# Side-chain requirements of a minibinder against an extradiol dioxygenase domain protein

The target was a protein from Pseudomonadota containing an extradiol ring-cleavage dioxygenase class III enzyme subunit B domain, and the sequence used may represent only one domain. Its binding site consisted mostly of loops, which presented hydrophobic side chains alongside acidic residues and exposed backbone groups.

Target sequence: MGQIVSAAATSHTFGVTDDVETQAQRIFDGISEIGRAIRASRPDVLVIASSDHLNDFSLDFQIPLAVGIADQWTPLGDLGVPRTHFTGHREFASGLLNYCADNGFDLAGVENVRLDHGMAMPNAIINLDCEMPIVPIFINTVMTPAPSCARSYELGRCLNRYVRDVRPDGERVAVLGTGGLSHWICLPDSGRVNVEWDEEVMNAFVSGDSEKIIGLTRDVILRDGGNGGLEIASWAFMAGASASNTGRIIYYEEMRPWWTGMGGILMSGQTDGPN

Starting design, a helical minibinder of 75 residues: MTDLLLVLYDKIILGNLNDEQKEEALEMFEKFVKLSESQQIEVAREVIELYKETLDSEETLKKFVKKVKEAEKEQ

In the starting model, the binder's first helix ran past target residues V142, I185, H53 and W259, its second helix touched target L187, and its third lay against the target loops bearing N55, D60 and D78. Each trial mutated the incumbent, meaning the best design up to that point. All structures and outcomes came from computational prediction of the complex and its interface, and none was measured.

## Trial 1. K11→I

Binder K11, in the first helix, hydrogen-bonded to target N55 and the backbone of target H53. Its replacement by isoleucine was disfavored by the calculation, and the starting design was retained. I11 only grazed target N55, so the penalty probably arose because a short, nonpolar side chain could replace neither hydrogen bond.

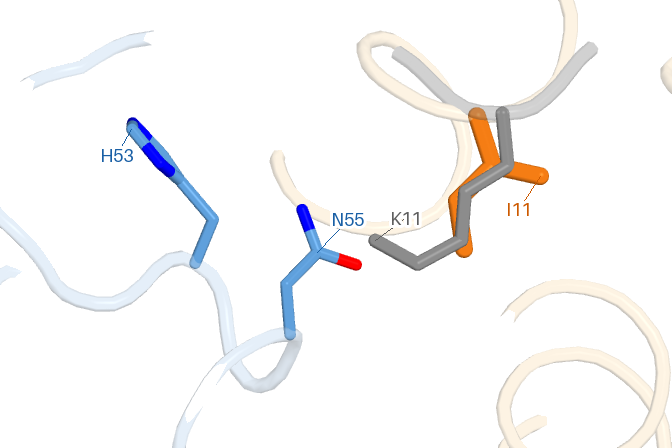
K11→I beside target H53 and N55, with the old side chain in gray, the new one in orange and target residues in blue. Each close-up shows one of several predicted models, with close polar atoms joined by dashes; the text follows the consensus of the predictions, so the two can differ.

## Trial 2. Y9→R and A44→V

In the first helix, binder Y9 lay against target T13, H183, I185 and W259 and hydrogen-bonded to the backbone of W258. Binder A44, in the third helix, had no consistent partner. Together the mutations were predicted to be neutral, and neither was kept. R9 hydrogen-bonded to target H183 and still met I185 and W259, while V44 just reached target L59. The tyrosine ring therefore appeared replaceable.

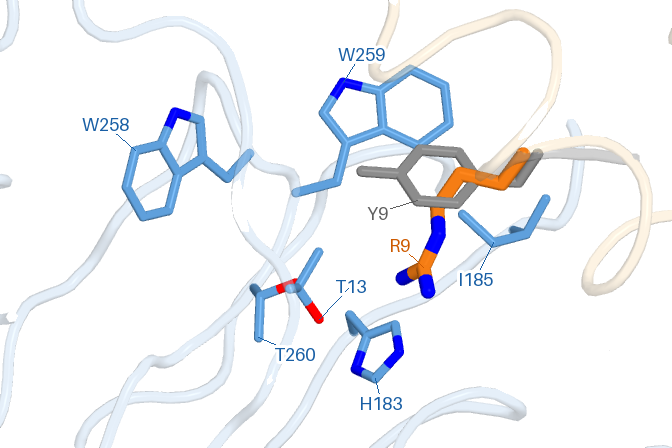
Y9→R among target T13, H183, I185, W258 and W259.

## Trial 3. D3→G and R45→W

Binder D3, in the N-terminal loop, lightly touched target V142 and T144, and binder R45, in the third helix, formed a salt bridge with target D60. Predicted binding was much weaker for the double mutant, which was discarded. It could not be placed reliably on the target, so no contacts were available to explain the result. A more flexible terminus, the lost positive charge and the bulk of tryptophan were all possible causes.

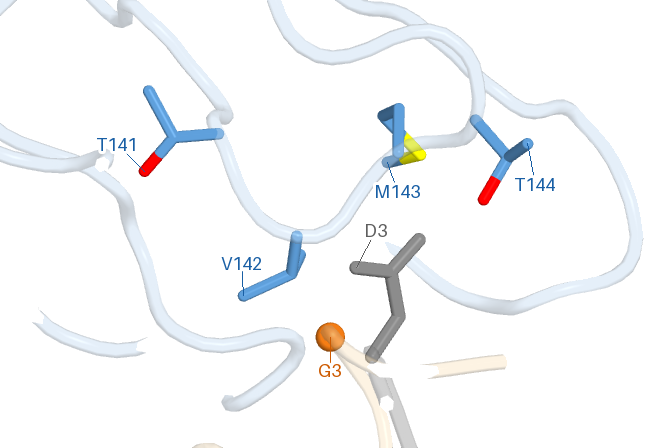
The site of D3→G near target T141, V142, M143 and T144.

## Trial 4. K52→R

Binder K52, in the third helix, rested against target N55. The calculation favored arginine here, and the mutant became the incumbent. R52 hydrogen-bonded to the backbones of target N55 and F57 and lay against D56. Since the charge was unchanged, the gain probably came from the guanidinium group, whose several donors can span neighboring backbone carbonyls.

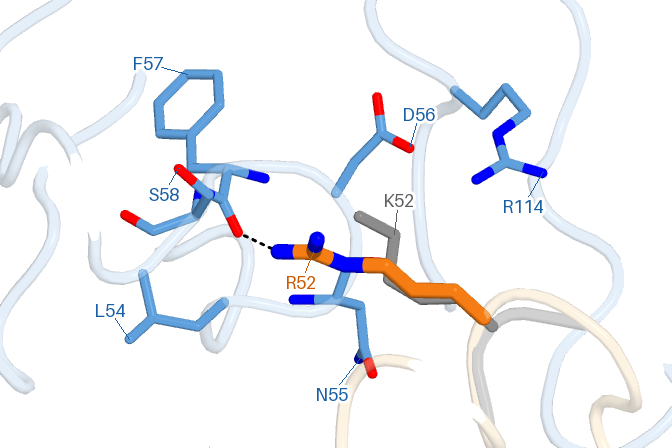
K52→R beside the target loop from L54 to S58 and target R114.

## Trial 5. L14→I and I48→M

Binder L14, in the first helix, contacted target T13, F14, G15 and L79, while binder I48, in the third, contacted target L59. The pair was predicted to be deleterious and was dropped. I14 kept only target T13 and L79, M48 added target L54, and binder R52 lost its bond to the backbone of target F57. A β-branched residue may have fitted position 14 less well, although the two mutations were not separated.

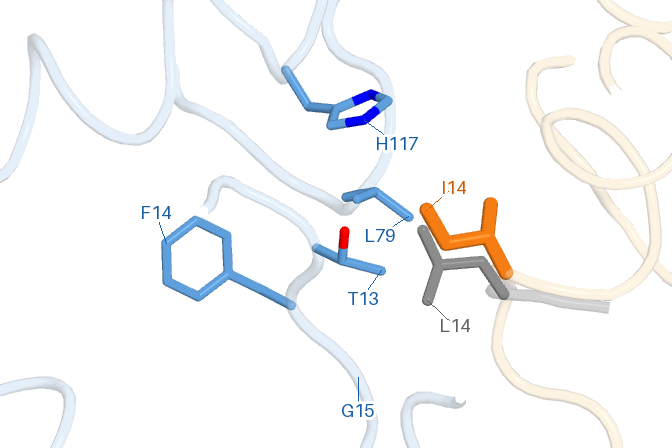
L14→I with target T13, F14, G15, L79 and H117.

## Trial 6. D10→E

Binder D10, in the first helix, sat against target H53 and H117, close to the like charge of target D116. Lengthening it to glutamate left predicted binding about the same, and the incumbent stood. E10 made only glancing contact with target H53 and I185, while other first-helix contacts were both gained and lost. The exact fit of the aspartate seemed to matter little.

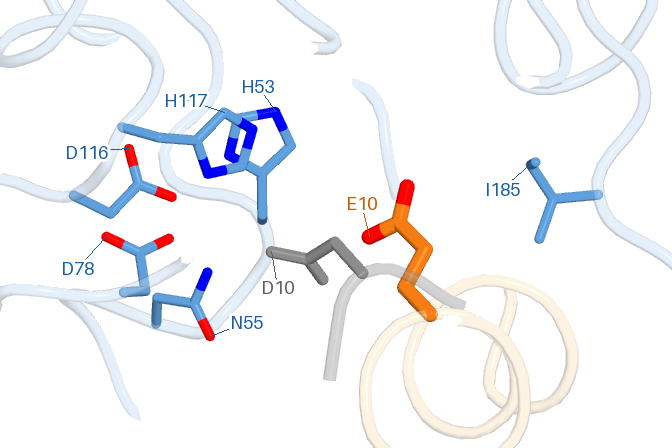
D10→E with target H53, D116, H117 and I185.

## Trial 7. L14→K

This mutation put a charge in place of the binder leucine that met target T13, F14, G15 and L79. Predicted binding was weaker, so leucine stayed. K14 gained a hydrogen bond to target H117 but, like I14, kept T13 and L79 while losing F14 and G15. Both variants were consistent with a preference for leucine's shape, and lysine may also have paid a cost for shedding water.

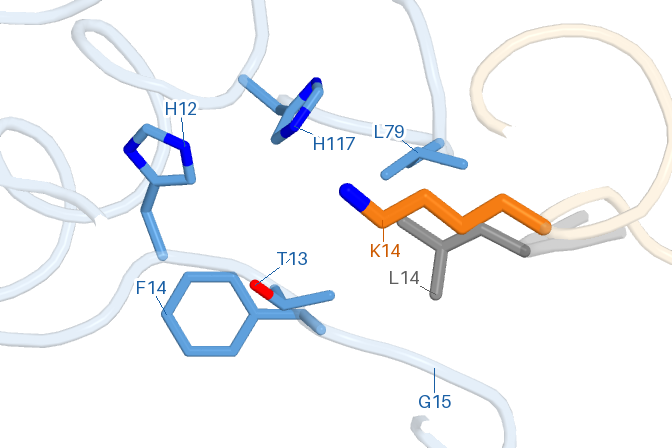
L14→K with target T13, F14, G15, L79 and H117.

## Trial 8. T2→W and I13→M

Binder T2, in the N-terminal loop, hydrogen-bonded to target Q62, and binder I13, in the first helix, leaned on target W259. The two mutations were predicted to be beneficial together, and both entered the incumbent. W2 settled among target L54, L59, F61, Q62, V142 and M143 and hydrogen-bonded to the backbone of L59. M13 kept the contact with target W259, and the backbone of binder M1 gained a bond to target Q62. Burial of the indole in a largely hydrophobic pocket was a plausible explanation, though this trial alone could not apportion the gain.

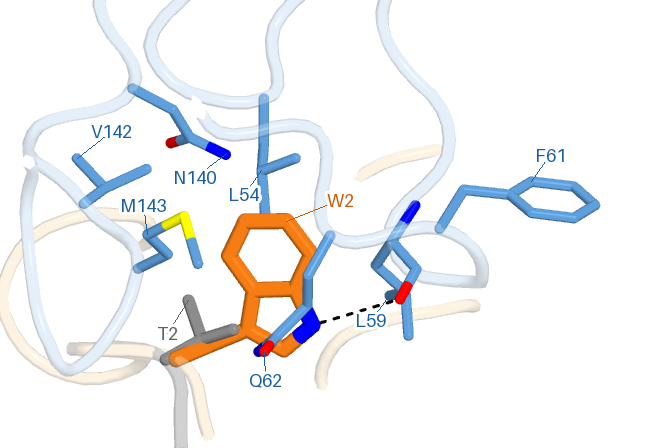
T2→W among target L54, L59, F61, Q62, V142 and M143.

## Trial 9. F29→N, I48→Q, Y51→L and L55→R

Binder F29, in the second helix, grazed target L187. In the third helix, I48 met target L54 and Y51 met target D78, while binder L55, in the following loop, covered target L76, G77 and D78. The calculation strongly disfavored this set, and it was rejected.

The binder shifted on the target. N29 hydrogen-bonded to the backbone of target C186, and Q48 to those of target L54 and F57, but L51 had no lasting contact and R55 kept only target L76. Binder M1 and W2 also lost hydrogen bonds. The new polar contacts apparently could not offset these losses, although no single mutation could be blamed.

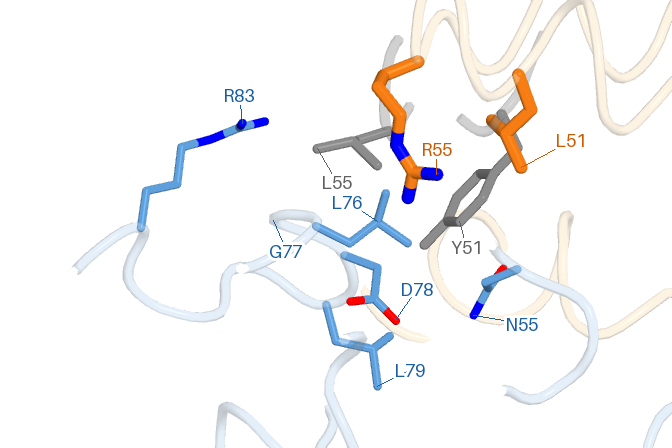
L55→R and Y51→L near target L76, G77, D78 and R83.

## Trial 10. W2→R

Arginine replaced binder W2, which occupied the pocket formed by target L54, L59, F61, Q62, V142 and M143. Predicted binding was far weaker, and tryptophan was retained. R2 still hydrogen-bonded to the backbone of target L59, but of the pocket residues it lay against only L59 and Q62. This single mutation suggested that filling the pocket with a large nonpolar surface mattered more than the hydrogen bond alone.

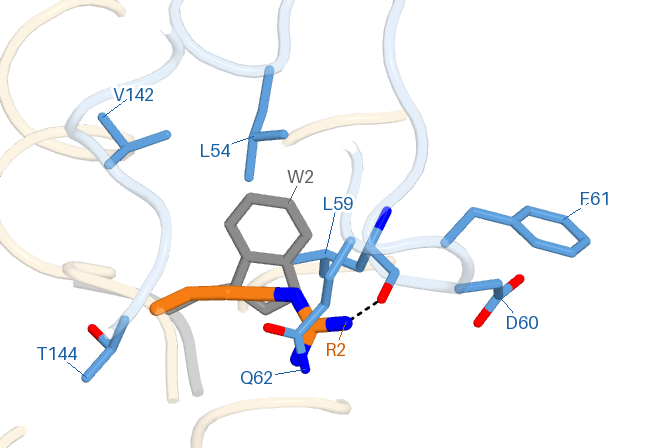
W2→R with target L54, L59, F61, Q62, V142 and T144.

## Trial 11. D10→S and K11→E

In this incumbent, binder D10 only brushed target H183 and I185, whereas K11 held its hydrogen bonds to target N55 and the H53 backbone. The double mutation was predicted to be deleterious and was not adopted. S10 scarcely reached target I185, and E11 made neither hydrogen bond. A carboxylate cannot donate to a backbone carbonyl, and the result for K11→I also pointed to position 11, though a contribution from serine was not excluded.

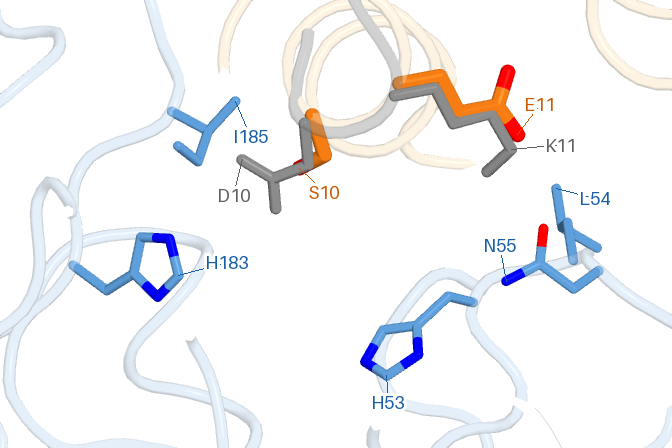
K11→E and D10→S with target H53, N55, H183 and I185.

## Trial 12. L5→Q

Binder L5, early in the first helix, lay against target I185. The calculation was essentially indifferent to glutamine here, and the incumbent was unchanged. Q5 skimmed target I185, C186 and L187, which suggested that the leucine's hydrophobic contact had contributed little.

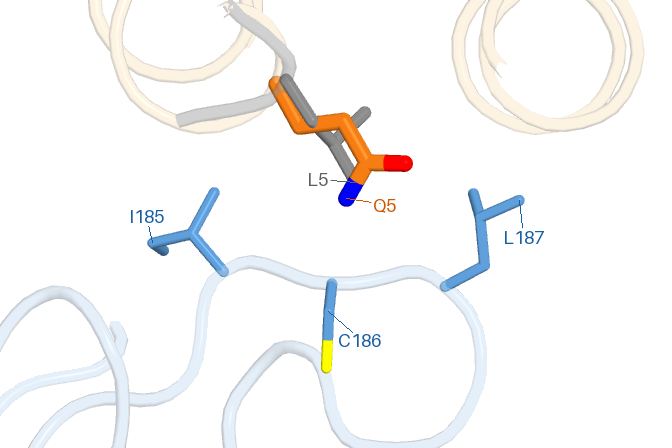
L5→Q beside target I185, C186 and L187.

## Trial 13. N16→D

Binder N16, in the loop after the first helix, touched target V16. Aspartate was predicted to be neutral and did not displace the incumbent. D16 made the same contact, presumably because the two side chains are similar in shape and the contact did not depend on charge.

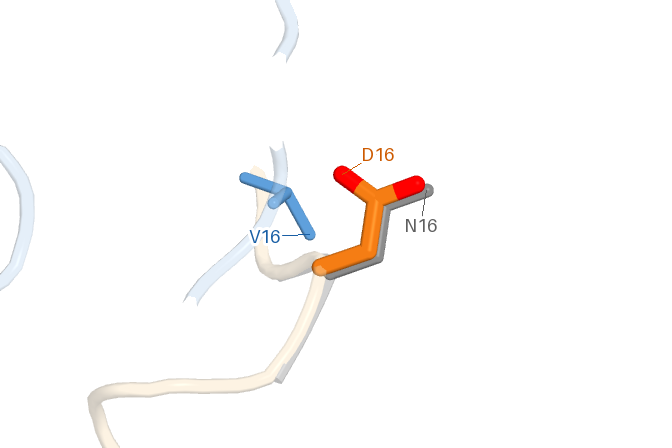
N16→D next to target V16.

## Trial 14. D3→N, L5→Q, Y9→G and N16→D

Binder D3 shared a backbone-to-backbone hydrogen bond with target V142 and also bonded to target N227. L5 contacted target I185, Y9 contacted target I185 and W259, and N16 contacted target V16. With all four mutations, predicted binding was stronger, and this design became the incumbent.

N3 kept the backbone bond and rested on target V142, Q5 hydrogen-bonded to the backbone of target C186, and D16 stayed on target V16. G9 made little contact, but binder M13 and L26 now reached target C186. Removing the tyrosine may have let that target loop sit closer. Because L5→Q and N16→D had each been neutral alone, the gain probably involved D3→N, Y9→G or an interplay among the four.

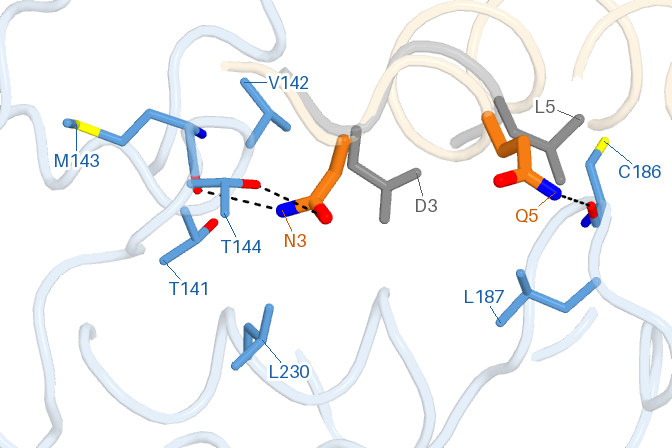
D3→N and L5→Q with target V142, M143, T144, C186 and L187.

## Trial 15. R45→L

Binder R45 lay along target L59 and formed its salt bridge with target D60. Leucine was disfavored by the calculation, so arginine remained. L45 preserved the contact with target L59 but could not pair with the acid, and binder W2 lost its hydrogen bond to the target L59 backbone. The missing salt bridge was the most direct explanation.

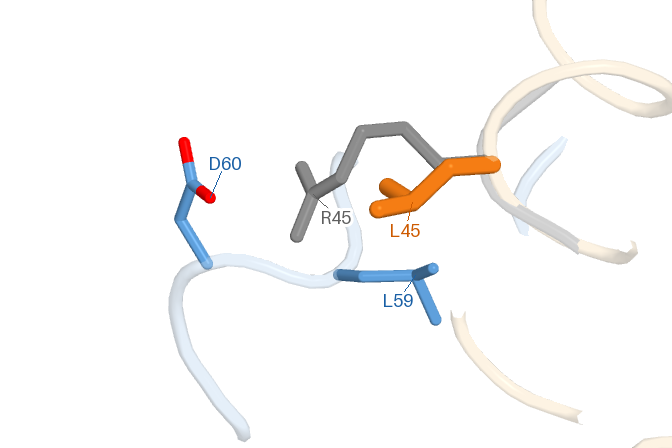
R45→L beside target L59 and D60.

## Trial 16. N3→V, L6→F, G9→A and R45→K

Binder N3 was held to target V142 through the backbone, and L6, in the first helix, fitted among target V142, I185, N227 and G228. G9 lay just within reach of target I185 and C186, and R45 met target L59 and D60. This combination was predicted to be strongly deleterious and was set aside.

V3 contacted target V142 and M143 without the backbone bond, F6 added target H183, A9 rested on target I185, and K45 kept the salt bridge. Meanwhile binder M1 lost its bonds to target Q62 and T144, and W2 lost target L54. Added bulk in the first helix may have unseated the N-terminus, but the individual effects were unresolved.

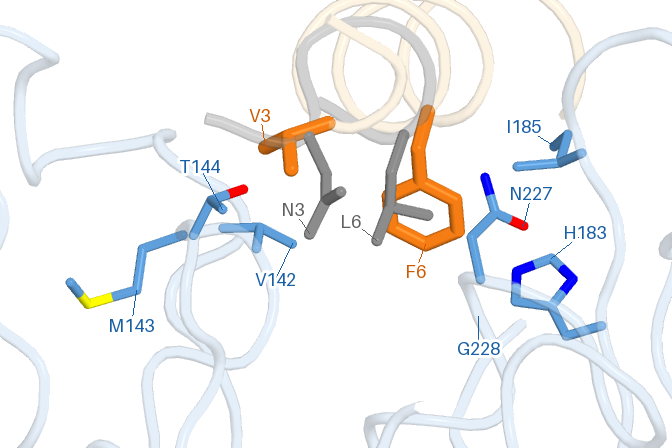
L6→F and N3→V with target V142, M143, H183, I185, N227 and G228.

## Trial 17. K11→L, L26→F, I48→V and L55→H

Binder K11 bonded to target H53 and N55, and L26, in the second helix, touched target C186. I48 grazed target L54, and L55 covered target L76, G77 and D78. The four mutations made predicted binding much weaker, and none was carried forward. L11 lost the hydrogen bonds, F26 moved to target W259, V48 remained marginal, and H55 kept only target L76. Binder M1 and W2 again lost contacts. The earlier results implicated position 11 in part of the decline, but the other mutations may have added to it.

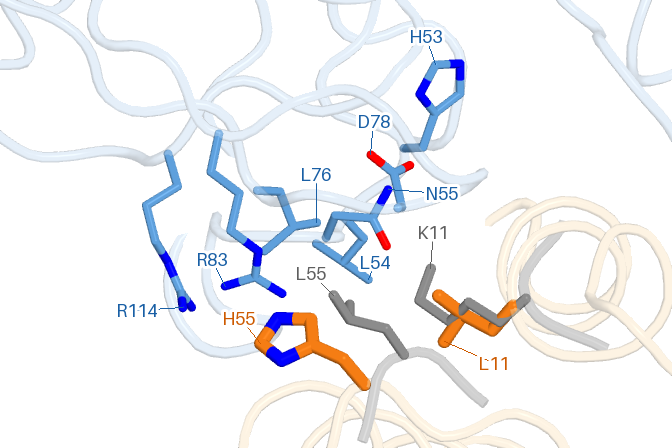
L55→H and K11→L with target H53, N55, L76 and D78.

## The resulting design and the preferences of the site

The best design was that of trial 14, which carried T2→W, D3→N, L5→Q, Y9→G, I13→M, N16→D and K52→R. Its predicted binding was far stronger than that of the starting design, and its interface was modelled with confidence.

Final design: MWNLQLVLGDKIMLGDLNDEQKEEALEMFEKFVKLSESQQIEVAREVIELYRETLDSEETLKKFVKKVKEAEKEQ

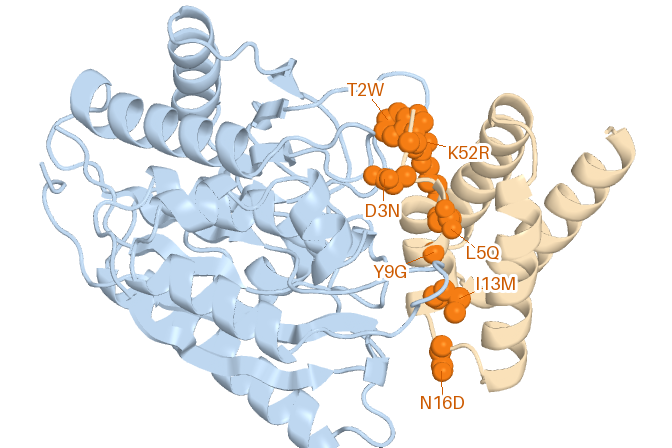
The whole final complex, with the target in pale blue, the binder in pale orange and the side chains that differ from the start as orange spheres.

The predictions favored tryptophan at binder position 2, filling the pocket around target L54, L59, F61, V142 and M143, with the neighboring binder backbone bonded to target Q62, V142 and T144. At position 14, they preferred leucine to the alternatives tried for covering target T13 and L79. They also favored three basic binder residues with distinct partners: K11 for target N55 and the H53 backbone, R45 for target D60, and R52 for the backbones of target N55 and F57.

Binder L6, Y51 and L55 appeared worth preserving for their packing, although they were altered only alongside other residues. Binder positions 5, 9, 10 and 16 were more permissive, and the best combination placed glutamine at 5 and glycine at 9 near target C186. The calculations argued against arginine in the tryptophan pocket, nonpolar or acidic residues at position 11, and loss of the positive charge at position 45. Less certainly, they argued against crowding the start of the first helix or giving up the packing on target L76 to D78.